# Reading an antibody interface, mutation by mutation

The antibody in these notes covers a surface of a colicin D domain-containing protein from Mycobacteriales where the N-terminal loop, a neighboring strand and a helix near the C-terminus lie side by side. Every structure and every outcome here is a model's prediction; none has been tested at the bench.

Target: MIDEVPLQTDLRQIEEKYSQHAEDFGVTDPRGRAGFGNFDRALKQFVDDPATMHIQGTFRGQPAILNYNPDSGLCVIQKPDGTFISGWKLSPEQTHNVLTRGSL

Starting antibody (H: heavy chain, L: light chain): VH: QVQLVESGGGVVQPGRSLRLSCAASGFTSRNPLMHWVRQAPGKGLEWVALIIDEEGLTYYADSVKGRFTISRDNSKNTVYLQVNTLRAEDTALYYCARPNPRLRYGVLDGLGYWGQGTLVTVSS VL: QSVLTQPPSVSAAPGQMVTISCSGSSSNIGRKGVSWYQHLPGTAPKLLIYDNNKRPSGIPDRFSGSKSGTSVTLGITGLQTGDEADYYCGTGGSDIPAVVFGGGTKLTVL

The two are predicted to dock like this:
């Protein structure tokens, strides 16, 4: 059985990443409690999607899980303990780096 | 059940072309990435090409660059390999293959699903 | 010439144990996970091992993998005549996200 690392989010990180990245995950609500809740839910559903690959790699030189979905081009990054870092739609160069070096 | 089925192989003269198809079924994703891998008679497995998404993020082995084009039709859940300017050394059994995304925490190094292969014979 | 080096053949008797090596470099095996494939004549290749030592569901535990530095090893215990096949190691490419295969090892069960 493969270890499951659930995505762990906190409101501060959700708020910090919302304006930059929520639309990538289909969340278009105005900034506020409902939008933050929808973003949190979308991130967790993304990581749990059966098509999402869970790549053990690095983010800015630190160990990380890169949850990459080739269907959408989206990636959600978490620490090895599950803590949400960020997520967005990868550029072609970022996709290349994830798939060759496991790094962002 | 996940299934990959290749087709389009045949016997052709050098310099000619074929289009190989890889029909996918049973996947939850509409746009799974797909590799092509070939095996020439008496030889080992050789990676050929990869398509990641419809927008054309594609990669090719040096031995086929400029001659082969990988593409997809997501409405048919099918990946194609257009094999042009065929040479005798392109004679091989061509497989499509892809990672199994249910293999969590793995690096993209494991091809968990394979088709049965389609044979291309380049003969003059 | 393959970037990943495997012995061309190995053999052992039924019930015995065999190992198959796959040697690479710091830029591939030294940094990346390695997969192993069984290729029985007339069938599609089958993934036996991924990420150096993990088995997909349905692969018996008599197949094992290990890694040391720039080399990996597939171990097969309790050899059966049905294990007679070609075995390939594979890893991710350095410059492109290819799967780079070793040259293959033919296992004969005598």
């Amino acid at each position: 059985m493969i270890d499951e690392v659930p995505l762990q989010t906190d409101l501060r990180q959700i708020e910090e990443k919302y304006s930059q990245h929520a639309e990538d995950f289909g969340v278009t609500d105005p900034r506020g409690r409902a939008g933050f809740g929808n973003f949190d839910r979308a991130l967790k559903q993304f990581v749990d999607d059966p098509a999402t690959m869970h790549i053990q790699g690095t983010f800015r030189g630190q160990p990380a899980i890169l949850n990459y979905n080739p269907d959408s081009g989206l990636c959600v990054i978490q620490k090895p303990d599950g803590t949400f870092i960020s997520g967005w739609k990868l550029s072609p160069e970022q996709t290349h780096n994830v798939l060759t070096r496991g790094s962002l | 059940q996940v299934q990959l089925v290749e087709s389009g192989g045949g016997v052709v003269q050098p310099g000619r072309s074929l289009r190989l198809s890889c029909a996918a079924s049973g996947f939850t994703s509409r746009n799974p990435l797909m590799h092509w891998v070939r095996q020439a008679p008496g030889k080992g497995l050789e990676w050929v090409a990869l398509i990641i998404d419809e927008e054309g993020l594609t990669y090719y082995a040096d031995s086929v660059k400029g001659r082969f084009t990988i593409s997809r039709d997501n409405s048919k859940n099918t990946v194609y390999l257009q094999v042009n300017t065929l040479r005798a050394e392109d004679t091989a059994l061509y497989y499509c293959a892809r990672p199994n995304p249910r293999l969590r925490y793995g690096v993209l190094d494991g091809l968990g699903y394979w088709g049965q292969g389609t044979l291309v014979t380049v003969s003059s | 010439q393959s970037v990943l080096t495997q012995p061309p053949s190995v053999s052992a008797a039924p019930g015995q144990m065999v190992t198959i090596s796959c040697s690479g470099s710091s830029s591939n095996i030294g940094r990346k996970g390695v997969s192993w494939y069984q290729h029985l004549p007339g069938t599609a290749p089958k993934l036996l091992i991924y990420d150096n030592n993990k088995r997909p569901s349905g692969i018996p535990d008599r197949f094992s993998g290990s890694k040391s530095g720039t080399s990996v090893t597939l171990g097969i215990t309790g050899l059966q005549t049905g294990d007679e096949a070609d075995y390939y190691c594979g890893t991710g490419g350095s410059d492109i996200p290819a799967v780079v295969f070793g040259g293959g090892t033919k296992l004969t069960v005598l």

Residues are numbered sequentially along each chain, not by an antibody scheme. In the starting model, CDR-H3 reaches the N-terminal loop: H:Leu103 and H:Tyr105 contact target Ile2, and H:Arg104 forms a salt bridge with target Glu4. H:Leu33 in CDR-H1 lies against target Pro70. CDR-H2 meets the helix through H:Ile52 on target Leu99, H:Leu57 on target Thr95 and H:Tyr59, hydrogen-bonded to target His96. The light chain adds L:Lys32 and L:Pro97 near target Thr100.

Each mutant is compared with the template, the best design so far. A mutant that improves on it becomes the next template.

## 1. H:Y105G

The mutation H:Y105G, in CDR-H3, gives a better predicted binder, and the mutant becomes the template. H:Tyr105 contacts target Ile2 and Asp3 and hydrogen-bonds to the Asp3 backbone. H:Gly105 gives all that up, but its backbone pairs with that of target Gln56. Perhaps the bulky side chain costs more here than its contacts return.

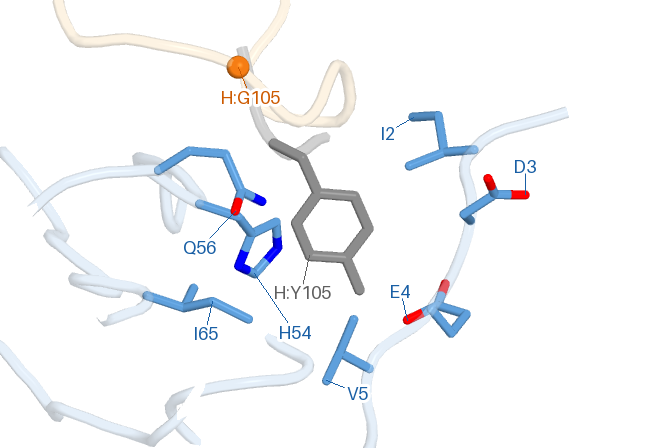
Close-up of H:Y105G, with the old side chain in gray, the new one in orange and target residues including Ile2, Asp3, His54 and Gln56 in blue. Each close-up shows one of several predicted models, with close polar atoms joined by dashes; the text goes by what most predictions agree on, which may be fewer bonds.

## 2. H:L33I + L:K32Y

This mutant joins H:L33I in CDR-H1 to L:K32Y in CDR-L1, and it is a much poorer predicted binder; the template stays. H:Leu33 contacts target Pro70, while the side chain of L:Lys32 hydrogen-bonds to the backbone of target Thr100. The model finds no reliable placement for the mutant, so its new contacts can't be read, nor can the two mutations be separated.

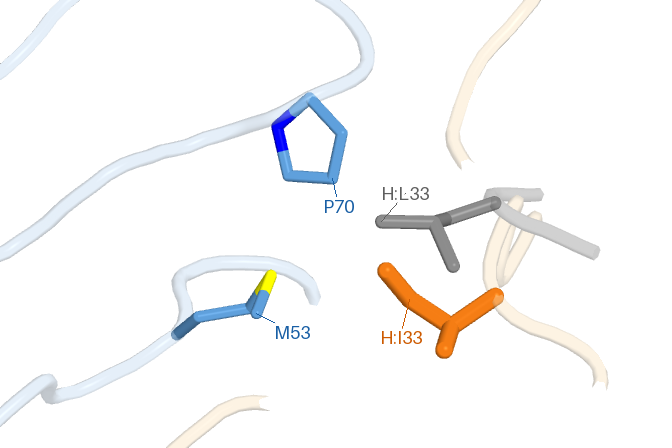
Close-up of H:L33I with target residues Met53 and Pro70.

## 3. H:L33G

Here H:L33G stands alone, and predicted binding is greatly reduced, so the template is retained. Glycine has no side chain to replace leucine's contact with target Pro70, and the hydrogen bond from H:Tyr59 to target His96 disappears too. A new backbone pairing between H:Glu54 and target Asp71 doesn't make up for this. The likely reason is lost hydrophobic contact.

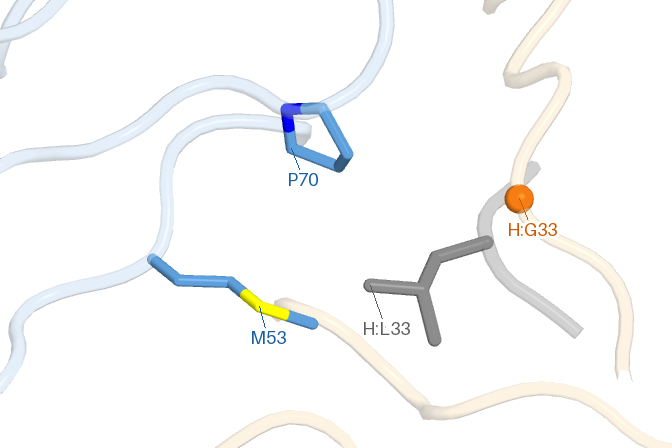
Close-up of H:L33G with target residues Met53 and Pro70.

## 4. H:R104Y

The mutation H:R104Y, in CDR-H3, is computed to be unfavorable, and the template is unchanged. H:Arg104 forms a salt bridge with target Glu4, hydrogen-bonds to the Asp3 backbone and lies against His54. H:Tyr104 touches more residues, Asp3, Glu4, Val5, His54 and Ile65, and hydrogen-bonds to the Val5 backbone. Losing the charge pairing with Glu4 may outweigh those gains.

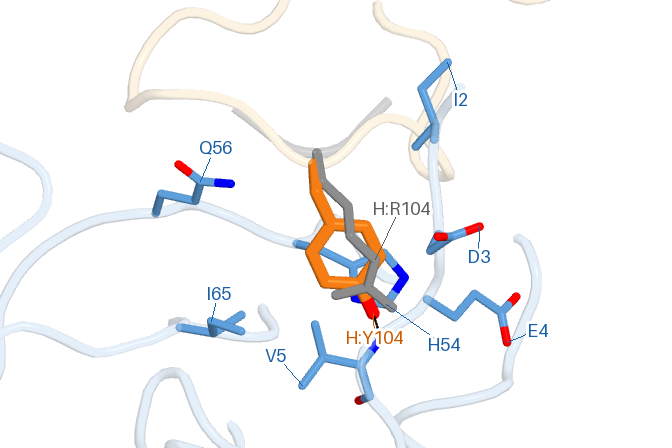
Close-up of H:R104Y with target residues including Asp3, Glu4, Val5, His54 and Ile65.

## 5. H:L103F

With H:L103F, also in CDR-H3, the mutant is a poorer predicted binder and the template holds. In the current template H:Leu103 only grazes target Ile2 and His54. The larger H:Phe103 keeps a slight contact with His54 and loses the one with Ile2. The extra size finds no new partner, though such small changes explain the result only in part.

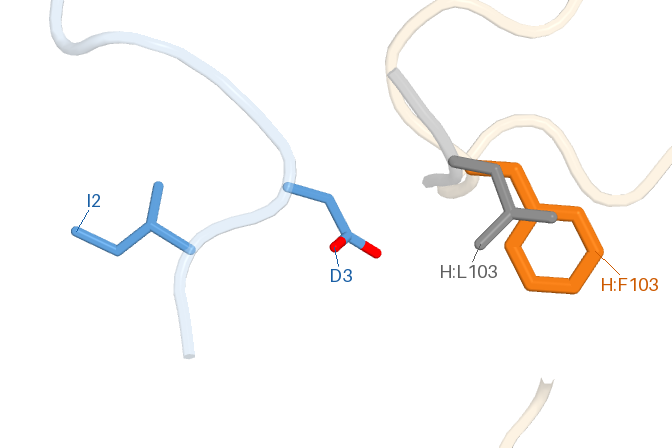
Close-up of H:L103F with target residues Ile2 and Asp3.

## 6. H:G105S + L:K32P

Combining H:G105S with L:K32P reduces predicted binding, and the template remains. H:Gly105 loses its backbone pairing with target Gln56, and H:Ser105 has only a light touch on Ile55. Proline at L:32 has no polar side chain to replace lysine's hydrogen bond to the Thr100 backbone. Either loss could matter; the pair doesn't say which.

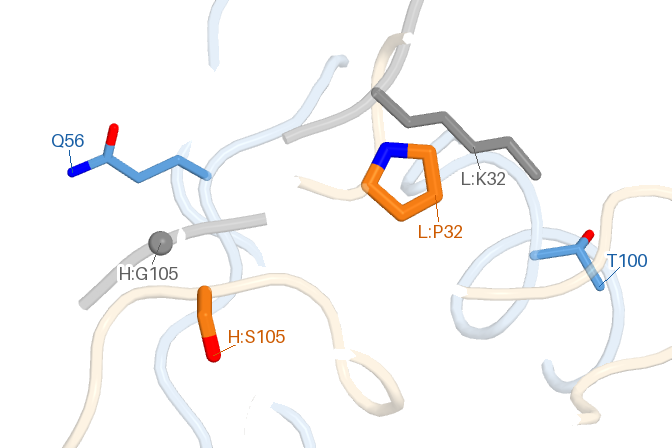
Close-up of H:G105S and L:K32P with target residues Gln56 and Thr100.

## 7. H:I52L + H:G106S

This mutant carries H:I52L in CDR-H2 and H:G106S in CDR-H3. It is a poorer predicted binder, so the template stays. H:Leu52 lies against target Leu99 just as H:Ile52 does, and H:Ser106 loses only a faint contact with Gln56. The contacts offer little explanation.

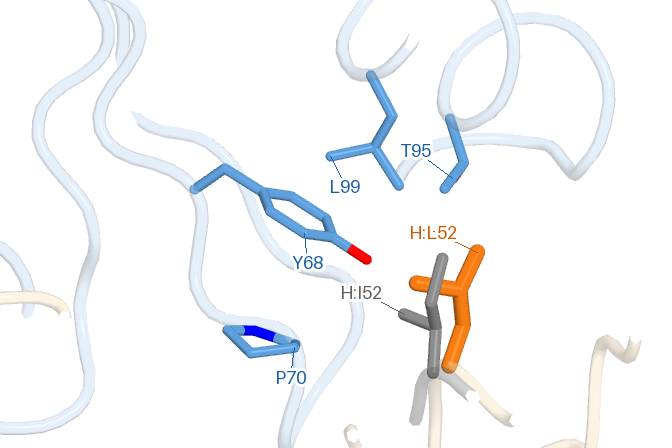
Close-up of H:I52L with target residues Tyr68, Pro70, Thr95 and Leu99.

## 8. H:S29Q + H:G105D

The pair H:S29Q + H:G105D is computed to be strongly unfavorable, and the template is kept. H:Ser29, in CDR-H1, hydrogen-bonds to target Asp71; H:Gln29 makes no lasting contact. H:Asp105 loses the backbone pairing with Gln56 and merely brushes Met1, Ile2, His54 and Ile55. Around them, H:Leu108 gains contact with Met53 as H:Pro101 loses it. The loss of two polar contacts may contribute.

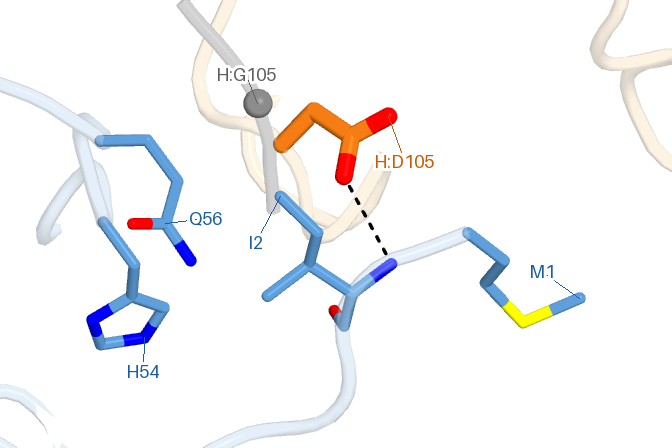
Close-up of H:G105D with target residues Met1, Ile2, His54 and Gln56.

## 9. H:L108W

Placing tryptophan at CDR-H3 position 108, H:L108W, yields a much poorer predicted binder; the template is unchanged. H:Leu108 lightly touches target Leu99, whereas H:Trp108 rests on Thr100. H:Arg104 now reaches Asp3 through its backbone instead of its side chain, and L:Tyr50 gains a hydrogen bond to Asp3. As contacts are gained as well as lost, the penalty may reflect the bulk of tryptophan.

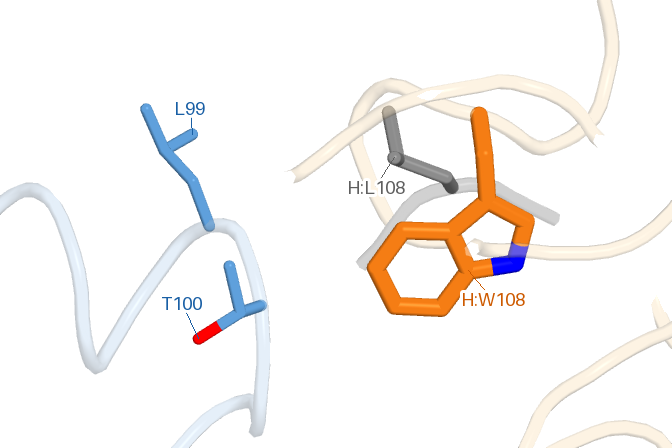
Close-up of H:L108W with target residues Leu99 and Thr100.

## 10. H:N100L

For H:N100L, at the start of CDR-H3, predicted binding is greatly reduced and the template stands. Neither H:Asn100 nor H:Leu100 holds a steady contact with the target, so the effect looks indirect. Nearby, H:Pro101 loses its contacts with target Ala51 and Met53, while H:Arg102 gains hydrogen bonds to the Asp48 backbone and to His54. The lost hydrophobic contact is one possible cause.

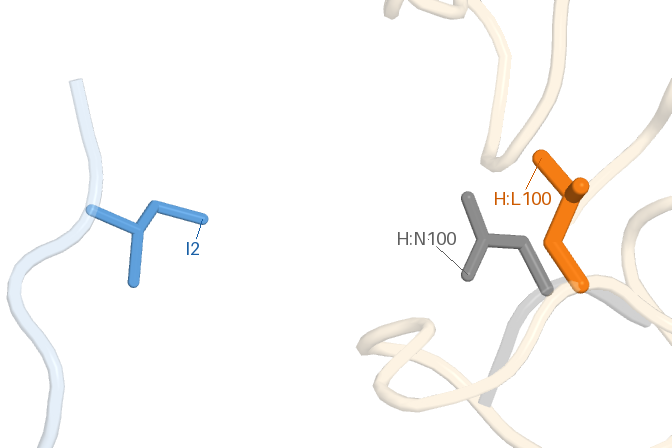
Close-up of H:N100L with target residue Ile2.

## 11. H:L33M + H:E54A + L:S94V

Three mutations come together here: H:L33M, H:E54A in CDR-H2 and L:S94V in CDR-L3. The mutant is a better predicted binder and becomes the template. H:Met33 keeps target Pro70 and adds Met53 and Leu99. H:Ala54 pairs its backbone with that of Pro70 and contacts Ser72, and L:Val94, like L:Ser94, just grazes Thr100. H:Val107 also gains contact with target Arg101. Methionine's wider hydrophobic contact is a plausible contributor, but the three mutations are never separated.

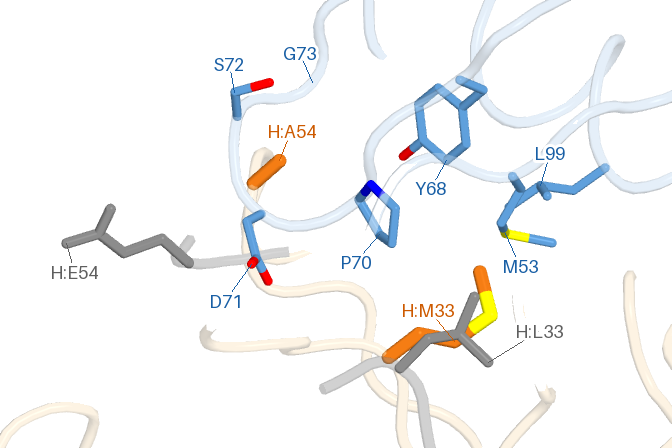
Close-up of H:L33M and H:E54A with target residues including Met53, Pro70, Ser72 and Leu99.

## 12. H:G105F + L:I96A

Together, H:G105F and L:I96A, the latter in CDR-L3, make a poorer predicted binder, so the template is retained. H:Phe105 trades the backbone pairing with target Gln56 for faint contacts with His54, Ile55 and Gln56. L:Ala96 no longer touches His96, L:Asp95 loses its backbone hydrogen bond to that histidine, and H:Met33 drops Leu99. The smaller alanine may leave contact unfilled, but the two effects can't be divided.

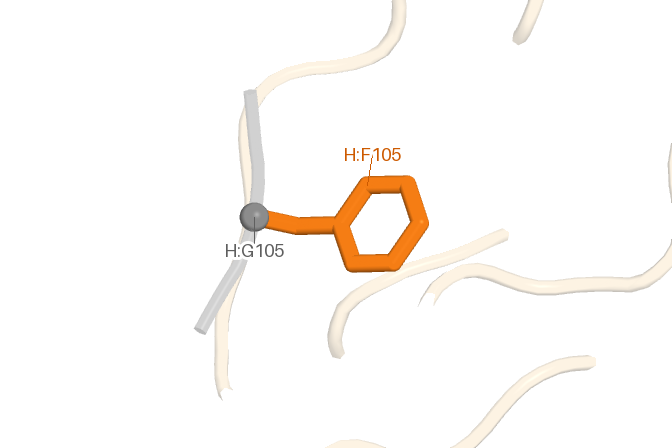
Close-up of H:G105F; no target residue is close enough to be drawn.

## 13. H:I52V + H:E55D

Two CDR-H2 mutations, H:I52V + H:E55D, improve predicted binding, and this mutant is the new template. Both shorten a side chain while keeping its character. H:Val52 lies against target Pro70 where H:Ile52 contacts Leu99; H:Asp55 stays against Pro92, as H:Glu55 does. These contacts don't show why the pair helps, or which member matters.

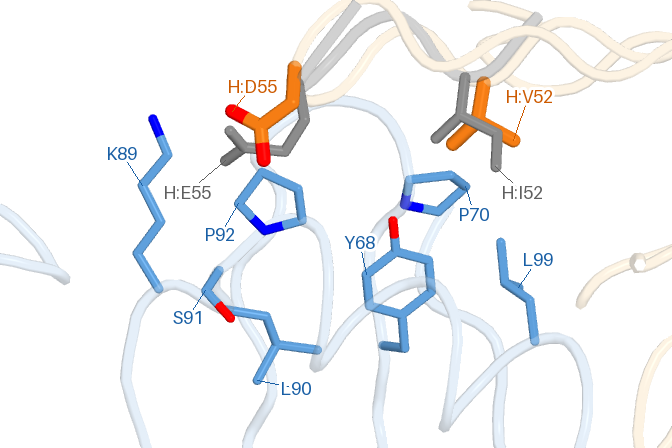
Close-up of H:I52V and H:E55D with target residues including Tyr68, Pro70, Pro92 and Leu99.

## 14. L:P97V

The single mutation L:P97V, in CDR-L3, gives a much poorer predicted binder, and the template stays. L:Val97 touches target Leu99 and Thr100, exactly as L:Pro97 does. The only listed loss is elsewhere, the backbone pairing of H:Gly105 with Gln56. The contacts leave so large a drop largely unexplained.

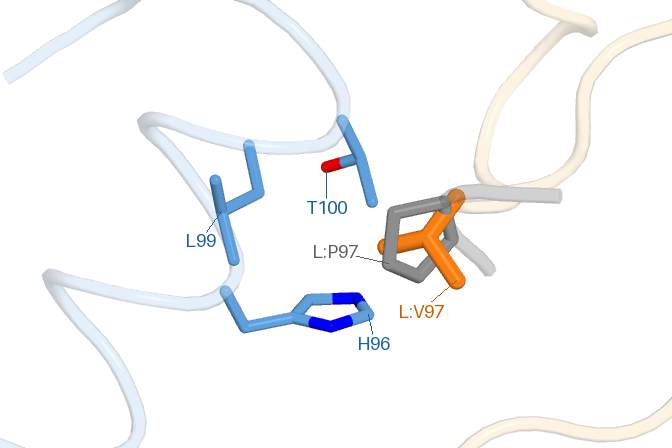
Close-up of L:P97V with target residues His96, Leu99 and Thr100.

## 15. H:L57T + H:Y59V + H:R104N

This triple mutant, H:L57T + H:Y59V + H:R104N, is computed to be strongly unfavorable; the template remains. In the template, H:Leu57 contacts target Thr95, H:Tyr59 contacts and hydrogen-bonds to His96, and H:Arg104 lies on His54 and hydrogen-bonds to the Asp3 backbone. No trustworthy placement emerges for the mutant, so the replacements can't be judged one by one.

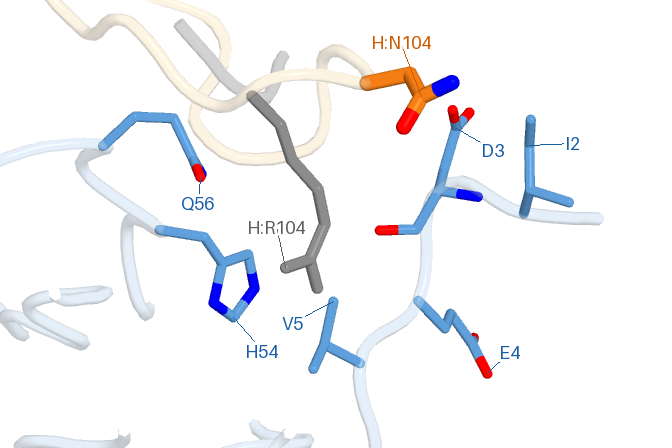
Close-up of H:R104N, laid onto the earlier design's pose, with target residues including Asp3, Glu4 and His54.

## 16. H:G105H + L:V94T

In this mutant, H:G105H + L:V94T, predicted binding is reduced and the template is kept. H:His105 lightly touches target His54 and Ile55 but gives up the backbone pairing with Gln56. L:Thr94 grazes Thr100 as L:Val94 does, and H:Ala54 loses its backbone bond to Pro70. The lost backbone pairings may be part of the reason.

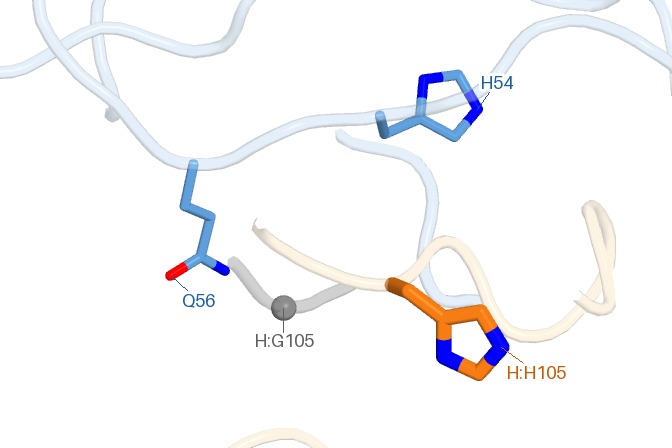
Close-up of H:G105H with target residues His54 and Gln56.

## 17. H:R102Y + H:R104N + L:I96P

The combination H:R102Y + H:R104N + L:I96P is a much poorer predicted binder, leaving the template in place. H:Tyr102 finds only a faint contact with target Pro50. The shorter H:Asn104 grazes Asp3 and His54, where arginine holds both, and L:Pro96 has no steady contact. H:Met33, H:Pro101 and H:Gly105 each lose a contact as well. The damage is spread too widely to assign.

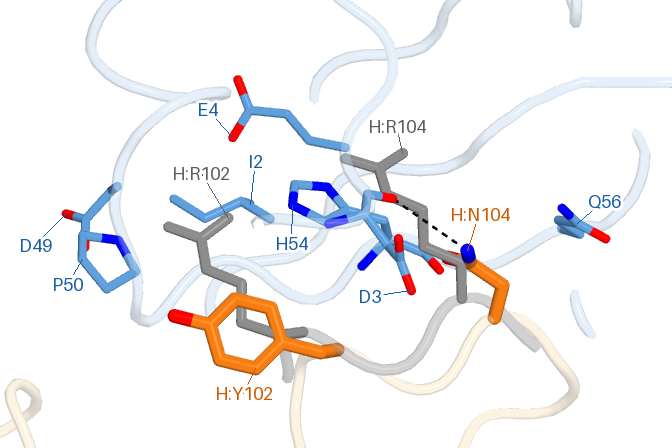
Close-up of H:R104N and H:R102Y with target residues including Asp3, Glu4, Pro50 and His54.

## 18. H:R104W

The mutation H:R104W is computed to be favorable, and the mutant replaces the template. H:Arg104 here contacts target His54 and hydrogen-bonds to the Asp3 backbone, without the salt bridge to Glu4 seen earlier. H:Trp104 covers Ile2, Asp3, Glu4, Val5, His54 and Ile65. H:Gly105 shifts its backbone pairing from Gln56 to His54, and L:Lys54 gains a hydrogen bond to the Ile2 backbone, while H:Met33 leaves Pro70. Tryptophan's large aromatic surface may suit this patch, although H:Tyr104 did poorly in an earlier template.

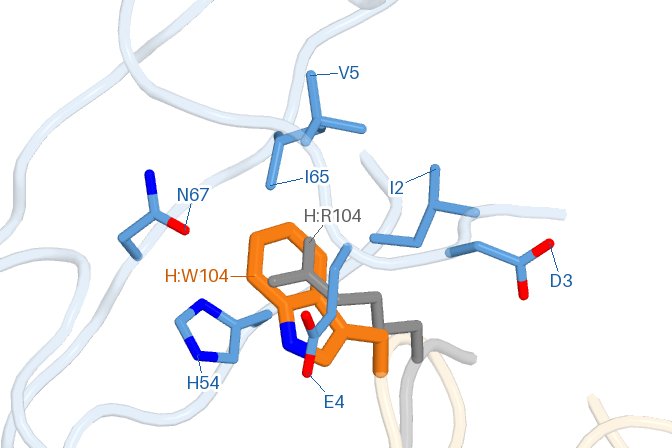
Close-up of H:R104W with target residues including Ile2, Asp3, Glu4, Val5, His54 and Ile65.

## The design that results

The last mutant is the best overall, a far better predicted binder than the starting antibody, with a confidently modelled interface.

Final antibody: VH: QVQLVESGGGVVQPGRSLRLSCAASGFTSRNPMMHWVRQAPGKGLEWVALIVDADGLTYYADSVKGRFTISRDNSKNTVYLQVNTLRAEDTALYYCARPNPRLWGGVLDGLGYWGQGTLVTVSS VL: QSVLTQPPSVSAAPGQMVTISCSGSSSNIGRKGVSWYQHLPGTAPKLLIYDNNKRPSGIPDRFSGSKSGTSVTLGITGLQTGDEADYYCGTGGVDIPAVVFGGGTKLTVL

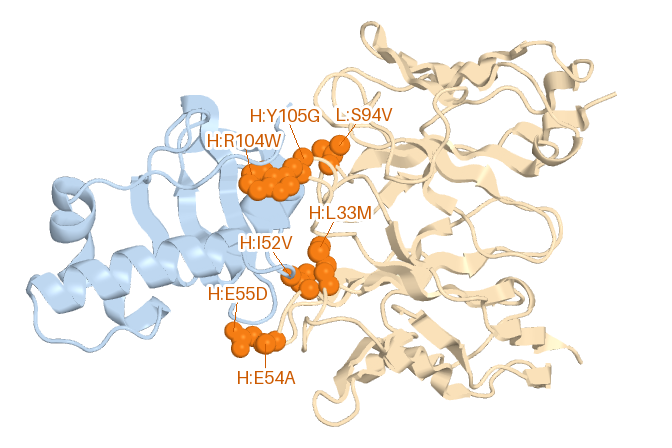
The whole final complex, with the target in pale blue, the binder in pale orange and the side chains that differ from the start as orange spheres.

## What this target wants from a binder

The predictions favor a broad aromatic side chain at H:104, over the N-terminal loop and target His54. Tryptophan is the choice there, since tyrosine fared worse in an earlier template and asparagine appeared only in failing combinations. Beside it, H:105 favors glycine: it beat tyrosine on its own, while serine, aspartate, phenylalanine and histidine all lost, each alongside a second mutation.

Near target Met53, Pro70 and Leu99, H:33 needs a hydrophobic side chain. Glycine is clearly unfavorable, and methionine belongs to a successful trio. Valine at H:52 and aspartate at H:55 are supported only as a pair.

At the helix, the predictions favor keeping H:Leu57, H:Tyr59, L:Lys32 and L:Ile96, though their replacements were tried only in combinations. The evidence for keeping L:Pro97 is more direct, as valine alone was costly. In CDR-H3, avoid leucine at H:100, phenylalanine at H:103 and tryptophan at H:108: each did harm by itself. Added bulk is predicted to pay at H:104, not everywhere along the loop.